Researcher: How does the starting antibody Fv sit on its target, a PB1 domain-containing protein from Noctuidae moths?

Target: MPTQLVNQDNHQNDVRVKTVYNGDVMITYINHNINFEEFTQEMVAICRFMPDQVFTMKWVDEEGDPCTISTQLELDEALRLYEINRDSELTVHGVGTAAPQDGAANFHPN

Starting design: VH: QVQLVQSGAEVKKPGSSVKVSCKASGYTFGVYPINWVRQAPGQGLEWMGRVFIENGITDYAEKFKKRVTITADKSTSTAYMELSSLRSEDTAVYYCARLGLFSGGGSYWGQGTLVTVSS VL: EIVLTQSPDFQSVTPKEKVTITCSANSAVLVMYWYQQKPDQSPKLWVHGTSKLASGVPSRFSGSGSGTDFTLTINSLEAEDAATYYCHHLNGVSSTFGGGTKVEIK

Computed backbone of the complex, before any changes:
């Protein structure tokens, strides 16, 4: 049973984001008007991705389906549904891959 | 209201160390990293480093990496910056701040701490 | 390491005229932040997410840019806009500021 949590530490108009990455759970707050580039850069900082690390971001909708956040439109949809459903938090999963390796030693399957 | 309140001004001799405190209130201290930024008289802003509160991980600017230590105490909601082997060039105002991370469009800087290094 | 180069270092501008401040990064960045600082004050976040005005910032300010080149614009300078402006970028390992642009009323 989801509980509507009112965050009392001066973030009443912000979106509560629960970021799950590499076994860690991190709680932060974002402005509803955040653009995709800012959202991406802030996730890089929180998850501490290396400068050239490839990663994806996904959120889980009401039906349990993972949805990629890879464009402004996808972020806008995630935030719109968060608002309409009166969710207490937006859960985001970061999925990082290994940084590209030097070509001479490149045997990774893709 | 979010506040970052810093310790008072200090006068130091070359070769000594200084430790500046930054007490946070009005938000959940562990959620955002605390950054330290300095500004020498008449000069620009210079990022020194940051600490991620929950796990204690730090990033330091290369210029300061050998002389700066940034820590945090969650029980007192206080971050610290210690700069060792002080020189006259370290005379500056030192700020703690929440920079560019999920700020909700707000601006959260301490009032600044003047550290004067003179013989 | 990202290096941010601001231009110009200094502008003296007649009231109501347009001010343009540029910030160039030595490699592409996703987003730029801008801070305003007046003498003897802490800096204030002015623009975030490249183009979003911080709370309380007048609509005469705008931010734009992508890749390596970013701009802060004041479309009609007011007396209270005299200040130093800094661009700022951060990533998963570091943060950096531009050298600043001082804007004065002529």
């Amino acid at each position: 049973m989801p509980t509507q949590l009112v965050n009392q530490d001066n973030h009443q108009n912000d979106v509560r984001v629960k970021t799950v990455y590499n076994g860690d759970v991190m709680i932060t707050y974002i402005n509803h008007n955040i653009n995709f580039e800012e959202f991406t850069q802030e996730m890089v900082a929180i998850c501490r991705f290396m400068p050239d690390q490839v990663f994806t971001m996904k959120w889980v909708d009401e039906e349990g389906d993972p949805c990629t956040i890879s464009t402004q439109l996808e972020l806008d949809e995630a935030l719109r549904l968060y608002e309409i459903n009166r969710d207490s938090e937006l859960t985001v999963h970061g999925v990082g891959t290994a940084a590209p390796q030097d070509g001479a030693a490149n045997f990774h399957p893709n | 209201q979010v506040q970052l309140v810093q310790s008072g001004a200090e006068v130091k001799k070359p070769g000594s160390s200084v430790k500046v405190s930054c007490k946070a209130s009005g938000y959940t201290f562990g959620v955002y990293p605390i950054n330290w930024v300095r500004q020498a008289p008449g000069q620009g802003l210079e990022w020194m480093g940051r600490v991620f509160i929950e796990n204690g991980i730090t990033d330091y600017a290369e210029k300061f990496k050998k002389r700066v230590t940034i820590t945090a105490d969650k029980s007192t909601s206080t971050a610290y910056m210690e700069l060792s082997s002080l020189r006259s060039e370290d005379t500056a105002v030192y700020y703690c701040a929440r920079l560019g991370l999920f700020s909700g469009g707000g601006s959260y800087w301490g009032q600044g701490t003047l550290v004067t290094v003179s013989s | 390491e990202i290096v941010l180069t601001q231009s110009p270092d200094f502008q003296s501008v007649t009231p109501k005229e347009k001010v343009t401040i540029t910030c160039s990064a030595n490699s592409a960045v996703l987003v730029m932040y801008w801070y305003q600082q007046k003498p003897d004050q802490s800096p204030k976040l002015w623009v975030h997410g490249t183009s979003k005005l911080a709370s309380g910032v007048p609509s005469r300010f705008s931010g734009s840019g992508s890749g390596t080149d970013f701009t802060l614009t004041i479309n009609s300078l007011e007396a209270e806009d005299a200040a130093t402006y800094y661009c700022h970028h951060l990533n998963g390992v570091s943060s950096t500021f531009g050298g600043g642009t001082k804007v004065e009323i002529k």

Modeller: Both chains meet the target's helix from Glu37 to Ile46, while VH also reaches Tyr29 on a strand and Arg48 in a loop. Every structure and binding verdict here is computed, not measured. Numbering is sequential along each chain, and residues without VH or VL belong to the target. Each step modifies the incumbent, the best design so far.

Researcher: VH Asp59 forms a salt bridge with Arg48, and VL Tyr33 grazes Glu38. Do VH Asp59 to Gln and VL Tyr33 to Lys weaken the interaction?

Modeller: Yes, the predicted interaction is far weaker, with no reliable pose. Losing the bridge's negative charge may matter, but the substitutions are not separated.

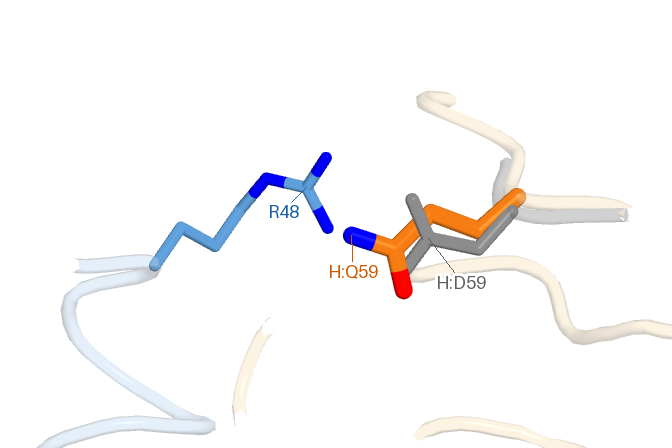
VH Asp59 to Gln near Arg48, overlaid on the earlier pose, with the old side chain gray, the new orange and target residues blue. Here and below, any dashes link polar atoms that lie close in one sampled model; a bond that most other predictions lack is treated as absent in the text.

Researcher: VH Thr28 hydrogen-bonds to Asp9. Does VH Thr28 to Ser favour or disfavour binding?

Modeller: Neither, by prediction. Serine holds no steady contact, so those bonds seem dispensable.

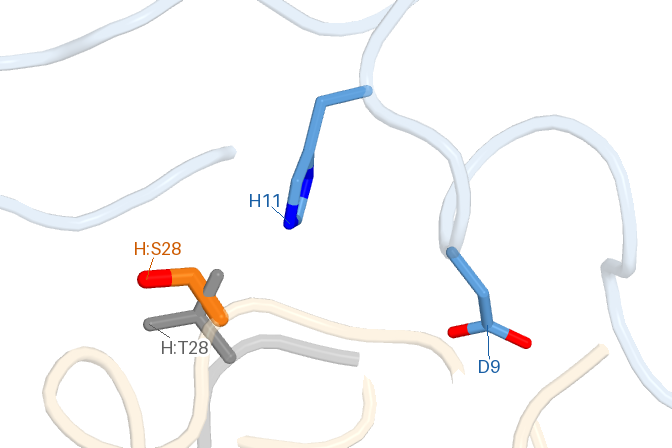
VH Thr28 to Ser, with Asp9 and His11.

Researcher: VH Phe52 brushes Ala45 and Arg48, VH Leu101 rests on Glu42, and VL Leu30 on Thr40. Do VH Phe52 to Leu, VH Leu101 to Phe and VL Leu30 to Asn hurt or help?

Modeller: They hurt predicted binding badly, leaving no dependable pose. Packing along the helix may be disrupted, though no single substitution can be blamed.

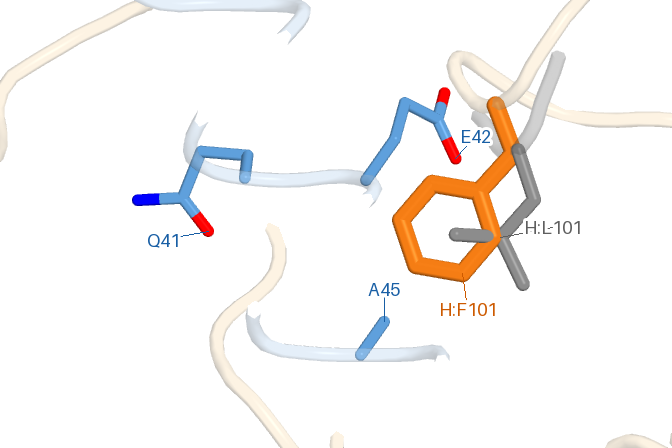
VH Leu101 to Phe, with Gln41, Glu42 and Ala45.

Researcher: VH Val31 and VH Tyr32 lie against Tyr29, the latter also against His11. Do VH Val31 to Ile and VH Tyr32 to Asn make a stronger or weaker binder?

Modeller: Neither; predicted binding is about equivalent. The isoleucine meets the target's Thr28, which the asparagine only skims, suggesting that this strand accepts different packing arrangements.

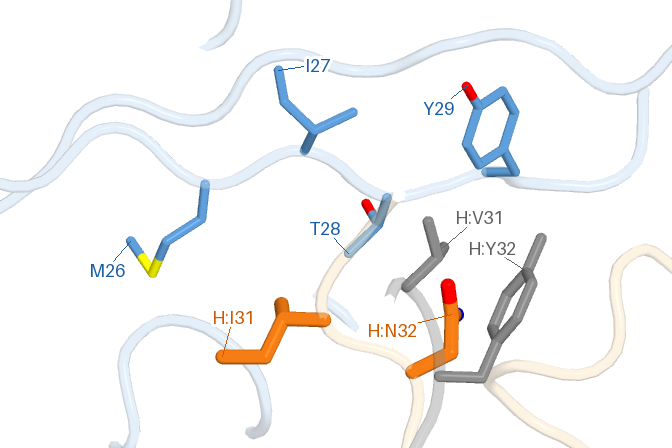
VH Val31 to Ile and VH Tyr32 to Asn beside Met26 through Tyr29, with the old binder overlaid on the new pose.

Researcher: VL Leu30 touches Thr40, VL Gly49's backbone bonds to Asn35, and VL Val93 has no steady partner. Do VL Leu30 to Tyr, VL Gly49 to Thr and VL Val93 to Trp give a better binder?

Modeller: No, a far poorer one is predicted, without a credible pose. All three add bulk, so crowding is plausible.

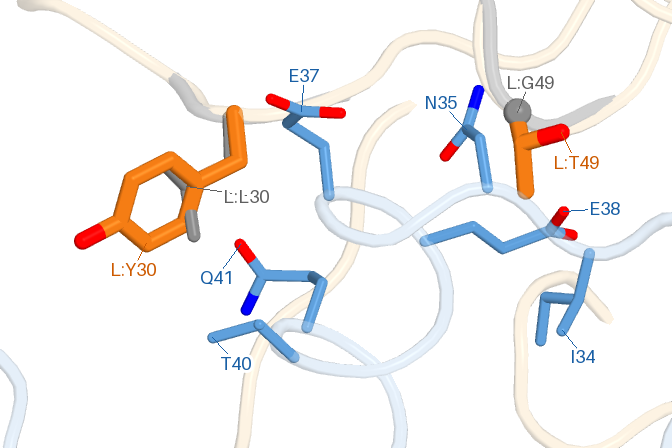
VL Leu30 to Tyr and VL Gly49 to Thr near Asn35, Glu38 and Thr40, overlaid on the earlier pose.

Researcher: VH Phe102 contacts the target's Thr28, Tyr29, Glu42 and Ile46, while VL Tyr33 grazes Glu38. Do VH Phe102 to Trp and VL Tyr33 to Phe weaken the interaction?

Modeller: No, the modelled interaction is essentially unaffected. Tryptophan trades Tyr29 for Ala45, and the new phenylalanine has no steady contact. Either aromatic apparently fits between strand and helix.

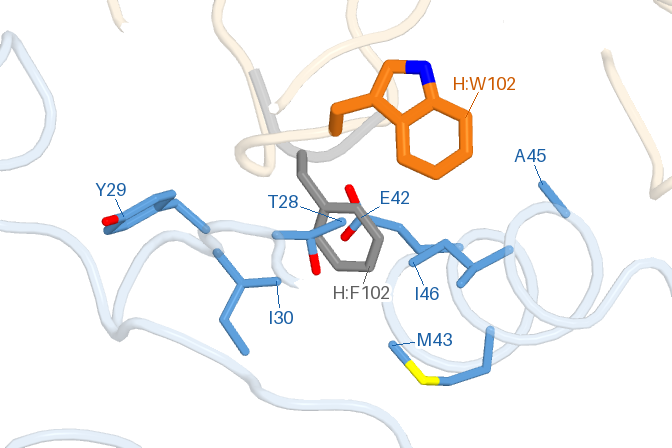
VH Phe102 to Trp, with the target's Thr28, Tyr29, Glu42, Ala45 and Ile46.

Researcher: VH Gly104 lightly touches Asp14 and Asn31. Does VH Gly104 to Ser favour or disfavour binding?

Modeller: It favours predicted binding and joins the incumbent. Serine hydrogen-bonds to Tyr29's backbone and nestles against Ile30; the pose shifts, and VH Leu101 gains Gln41. A small polar side chain probably anchors the loop where glycine offers little.

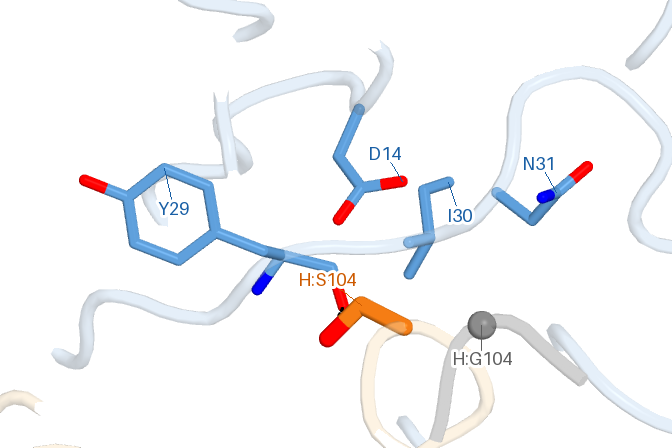
VH Gly104 to Ser, with Asp14, Tyr29, Ile30 and Asn31.

Researcher: VL Leu30 sits against Thr40. Does VL Leu30 to Asp hurt or help?

Modeller: It hurts predicted binding severely, and no trustworthy pose emerges. Aspartate presumably sacrifices nonpolar packing while bringing negative charge to an acidic helix.

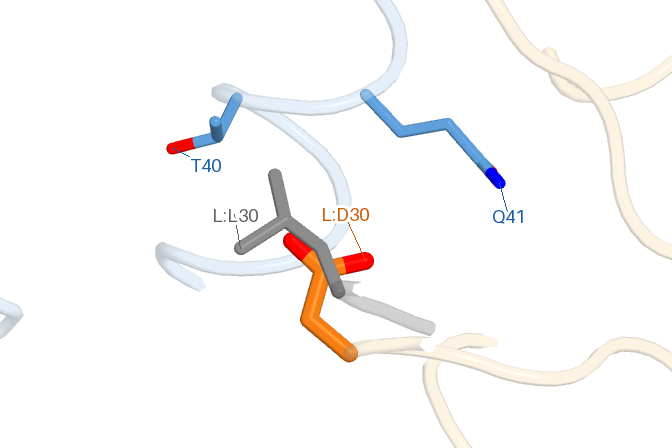
VL Leu30 to Asp, with Thr40 and Gln41.

Researcher: VH Leu101 rests on Gln41 and Glu42; VL Gly49 now just brushes Asn35 and Glu38. Do VH Leu101 to His and VL Gly49 to Arg make a stronger or weaker binder?

Modeller: A much weaker one in the prediction, with no settled pose. Arginine might seem suited to Glu38, but fit may outweigh charge. The histidine could equally be responsible.

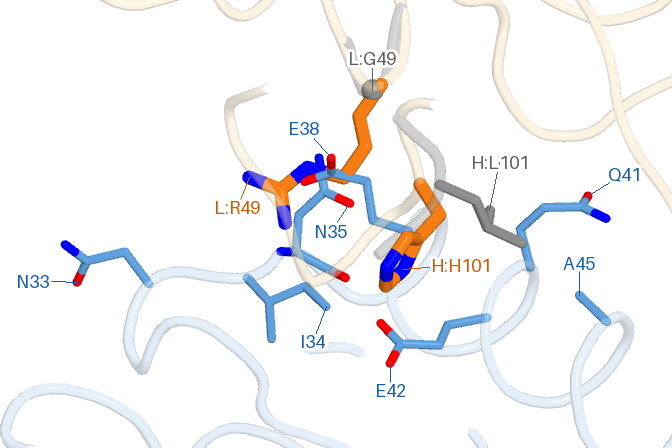
VH Leu101 to His and VL Gly49 to Arg near Asn35, Glu38, Gln41 and Glu42, overlaid on the earlier pose.

Researcher: VH Val31 meets Tyr29, VH Asp59 pairs with Arg48, and VH Leu101 covers Gln41 and Glu42. Do VH Val31 to Tyr, VH Asp59 to Glu and VH Leu101 to Lys give a better binder?

Modeller: No, the predicted binder is far poorer and cannot be placed reliably. The culprit is unclear, though all three variants replacing VH Leu101 fare badly.

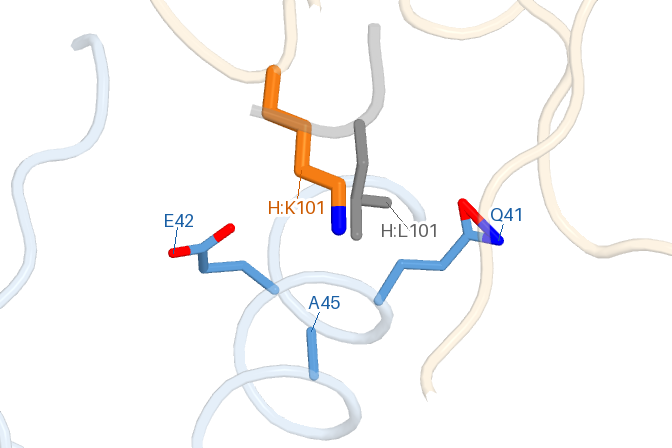
VH Leu101 to Lys, with Gln41, Glu42 and Ala45.

Researcher: VH Ser103 lacks a steady partner, and VL Val93 now touches Met50. Do VH Ser103 to Pro and VL Val93 to Pro weaken the interaction?

Modeller: Yes, they weaken the predicted interaction. The VH proline reaches Glu38 and the VL proline retains Met50, but the pose moves. VH Leu101 loses Gln41, VH Phe102 loses Ile46, and VL Lys52 loses Asn35. Stiffer loops may fit less well.

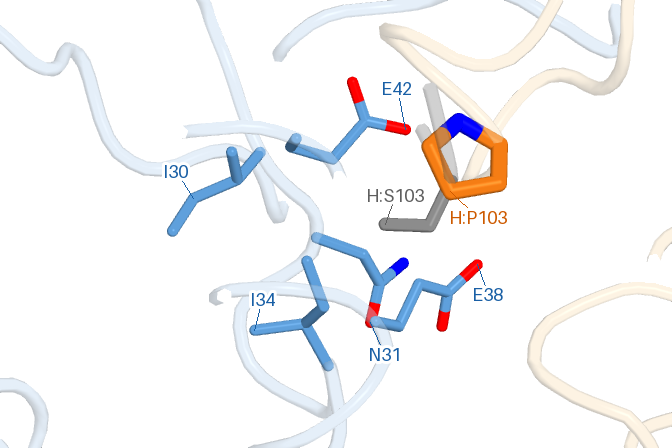
VH Ser103 to Pro, with Ile30, Asn31, Ile34, Glu38 and Glu42.

Researcher: VL Gly49 skims Asn35 and Glu38. Does VL Gly49 to Asn favour or disfavour binding?

Modeller: It strongly disfavours computed binding. Asparagine hydrogen-bonds to Asn35 and presses against Glu38, while VL Lys52 loses its packing with Asn35. These contacts hardly explain so large a drop. A need for glycine's small size or flexibility would also fit the threonine and arginine variants.

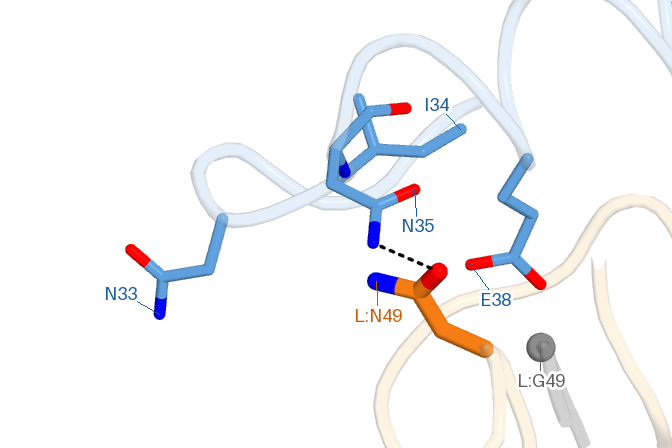
VL Gly49 to Asn, with Asn33, Ile34, Asn35 and Glu38.

Researcher: VL Gly92 makes glancing contact with Val44, Ala45, Arg48 and Phe49. Does VL Gly92 to Pro hurt or help?

Modeller: It hurts predicted binding. Proline leans on Val44, the pose shifts, and VL Gly49's backbone bonds to Glu38, but VL Lys52 again loses Asn35. The ring may restrict the loop too much.

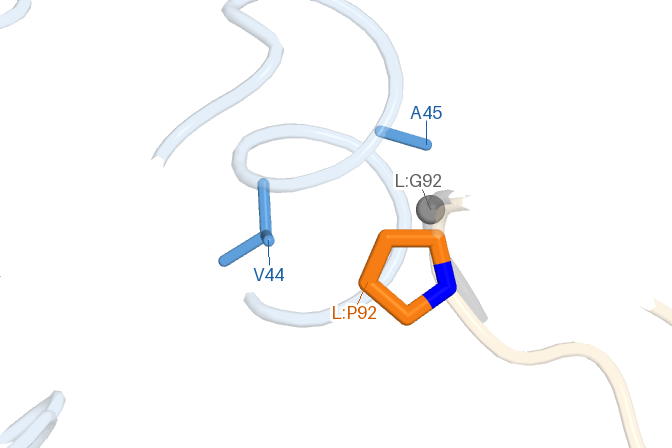
VL Gly92 to Pro near Val44 and Ala45, with the old binder overlaid on the new pose.

Researcher: VL Leu90's backbone bonds to Gln41, and VL Gly92 has those same glancing contacts. Do VL Leu90 to Phe and VL Gly92 to Ala make a stronger or weaker binder?

Modeller: A stronger one is predicted, and both enter the incumbent. Phenylalanine keeps the bond and spreads over Gln41, Glu42 and Ala45. Alanine contacts Val44 and Arg48, with a backbone hydrogen bond to the latter. VH Leu101 loses Gln41, but fuller coverage of the helix probably outweighs that.

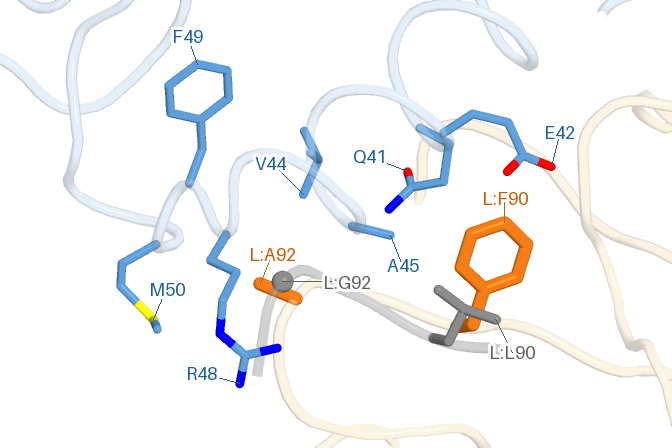
VL Leu90 to Phe and VL Gly92 to Ala, with Gln41, Glu42, Val44, Ala45 and Arg48.

Researcher: VL Phe90 now covers Gln41, Glu42 and Ala45. Does VL Phe90 to Ile give a better binder?

Modeller: No, a poorer one is expected. The backbone bond survives, but the packing disappears, as does VL His89's contact with Gln41. The broad ring seems to reach surface that aliphatic side chains miss.

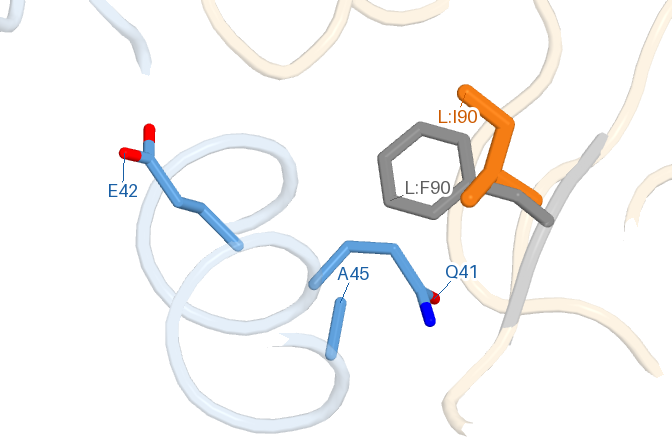
VL Phe90 to Ile, with Gln41, Glu42 and Ala45.

Researcher: VH Gly26 grazes Asn10, while VH Thr28 and VH Phe29 have no steady contacts here. Do VH Gly26 to Ala, VH Thr28 to Tyr and VH Phe29 to Ser weaken the interaction?

Modeller: No, the predicted interaction tightens, and all three are kept. Alanine merely brushes Val6, and the others find no steady partner. However, the pose shifts: VH Val31 trades Tyr29 for Met26 and pairs backbones with Ile27, while VH Ser104 hydrogen-bonds to Asp14. The gain looks indirect, perhaps from a reshaped CDR-H1.

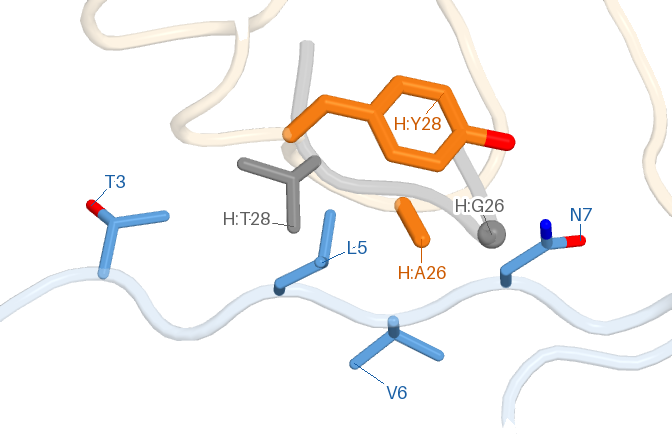
VH Gly26 to Ala and VH Thr28 to Tyr, with Thr3, Leu5, Val6 and Asn7.

Researcher: Which design is best overall?

Modeller: This incumbent, with a confidently modelled interface and far better predicted binding than the start. It carries VH Ala26, Tyr28, Ser29 and Ser104, plus VL Phe90 and Ala92.

Final design: VH: QVQLVQSGAEVKKPGSSVKVSCKASAYYSGVYPINWVRQAPGQGLEWMGRVFIENGITDYAEKFKKRVTITADKSTSTAYMELSSLRSEDTAVYYCARLGLFSSGGSYWGQGTLVTVSS VL: EIVLTQSPDFQSVTPKEKVTITCSANSAVLVMYWYQQKPDQSPKLWVHGTSKLASGVPSRFSGSGSGTDFTLTINSLEAEDAATYYCHHFNAVSSTFGGGTKVEIK

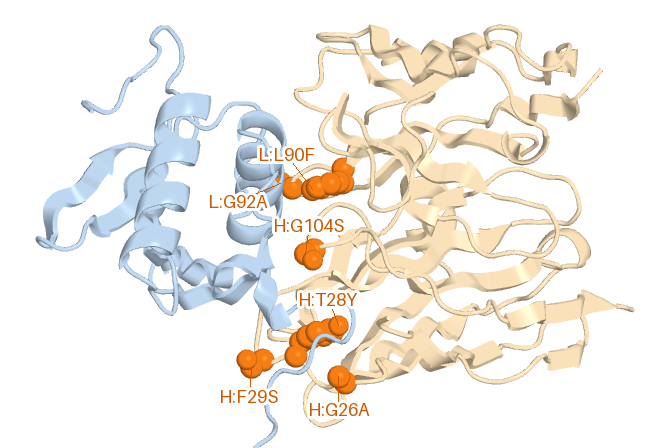
The final complex, with the target pale blue, the binder pale orange and changed side chains as orange spheres.

Researcher: What does this target want from a binder?

Modeller: The predictions favour aromatics against its helix, at VL Phe90 and VH Phe102, with VL Leu30 covering Glu37 and Thr40. They favour small residues nearby: VH Ser104 bonding to Asp14, VL Ala92 beside Arg48, and VL Gly49 beside Asn35. Backbone pairing with Val6 and Ile27 extends the interface. VH Leu101 and the VH Asp59 salt bridge look worth keeping, although neither is changed alone. Avoid negative charge at VL position 30, side chains at VL position 49, and the prolines tried in the CDR3 loops. Here, an added contact does not guarantee better predicted binding.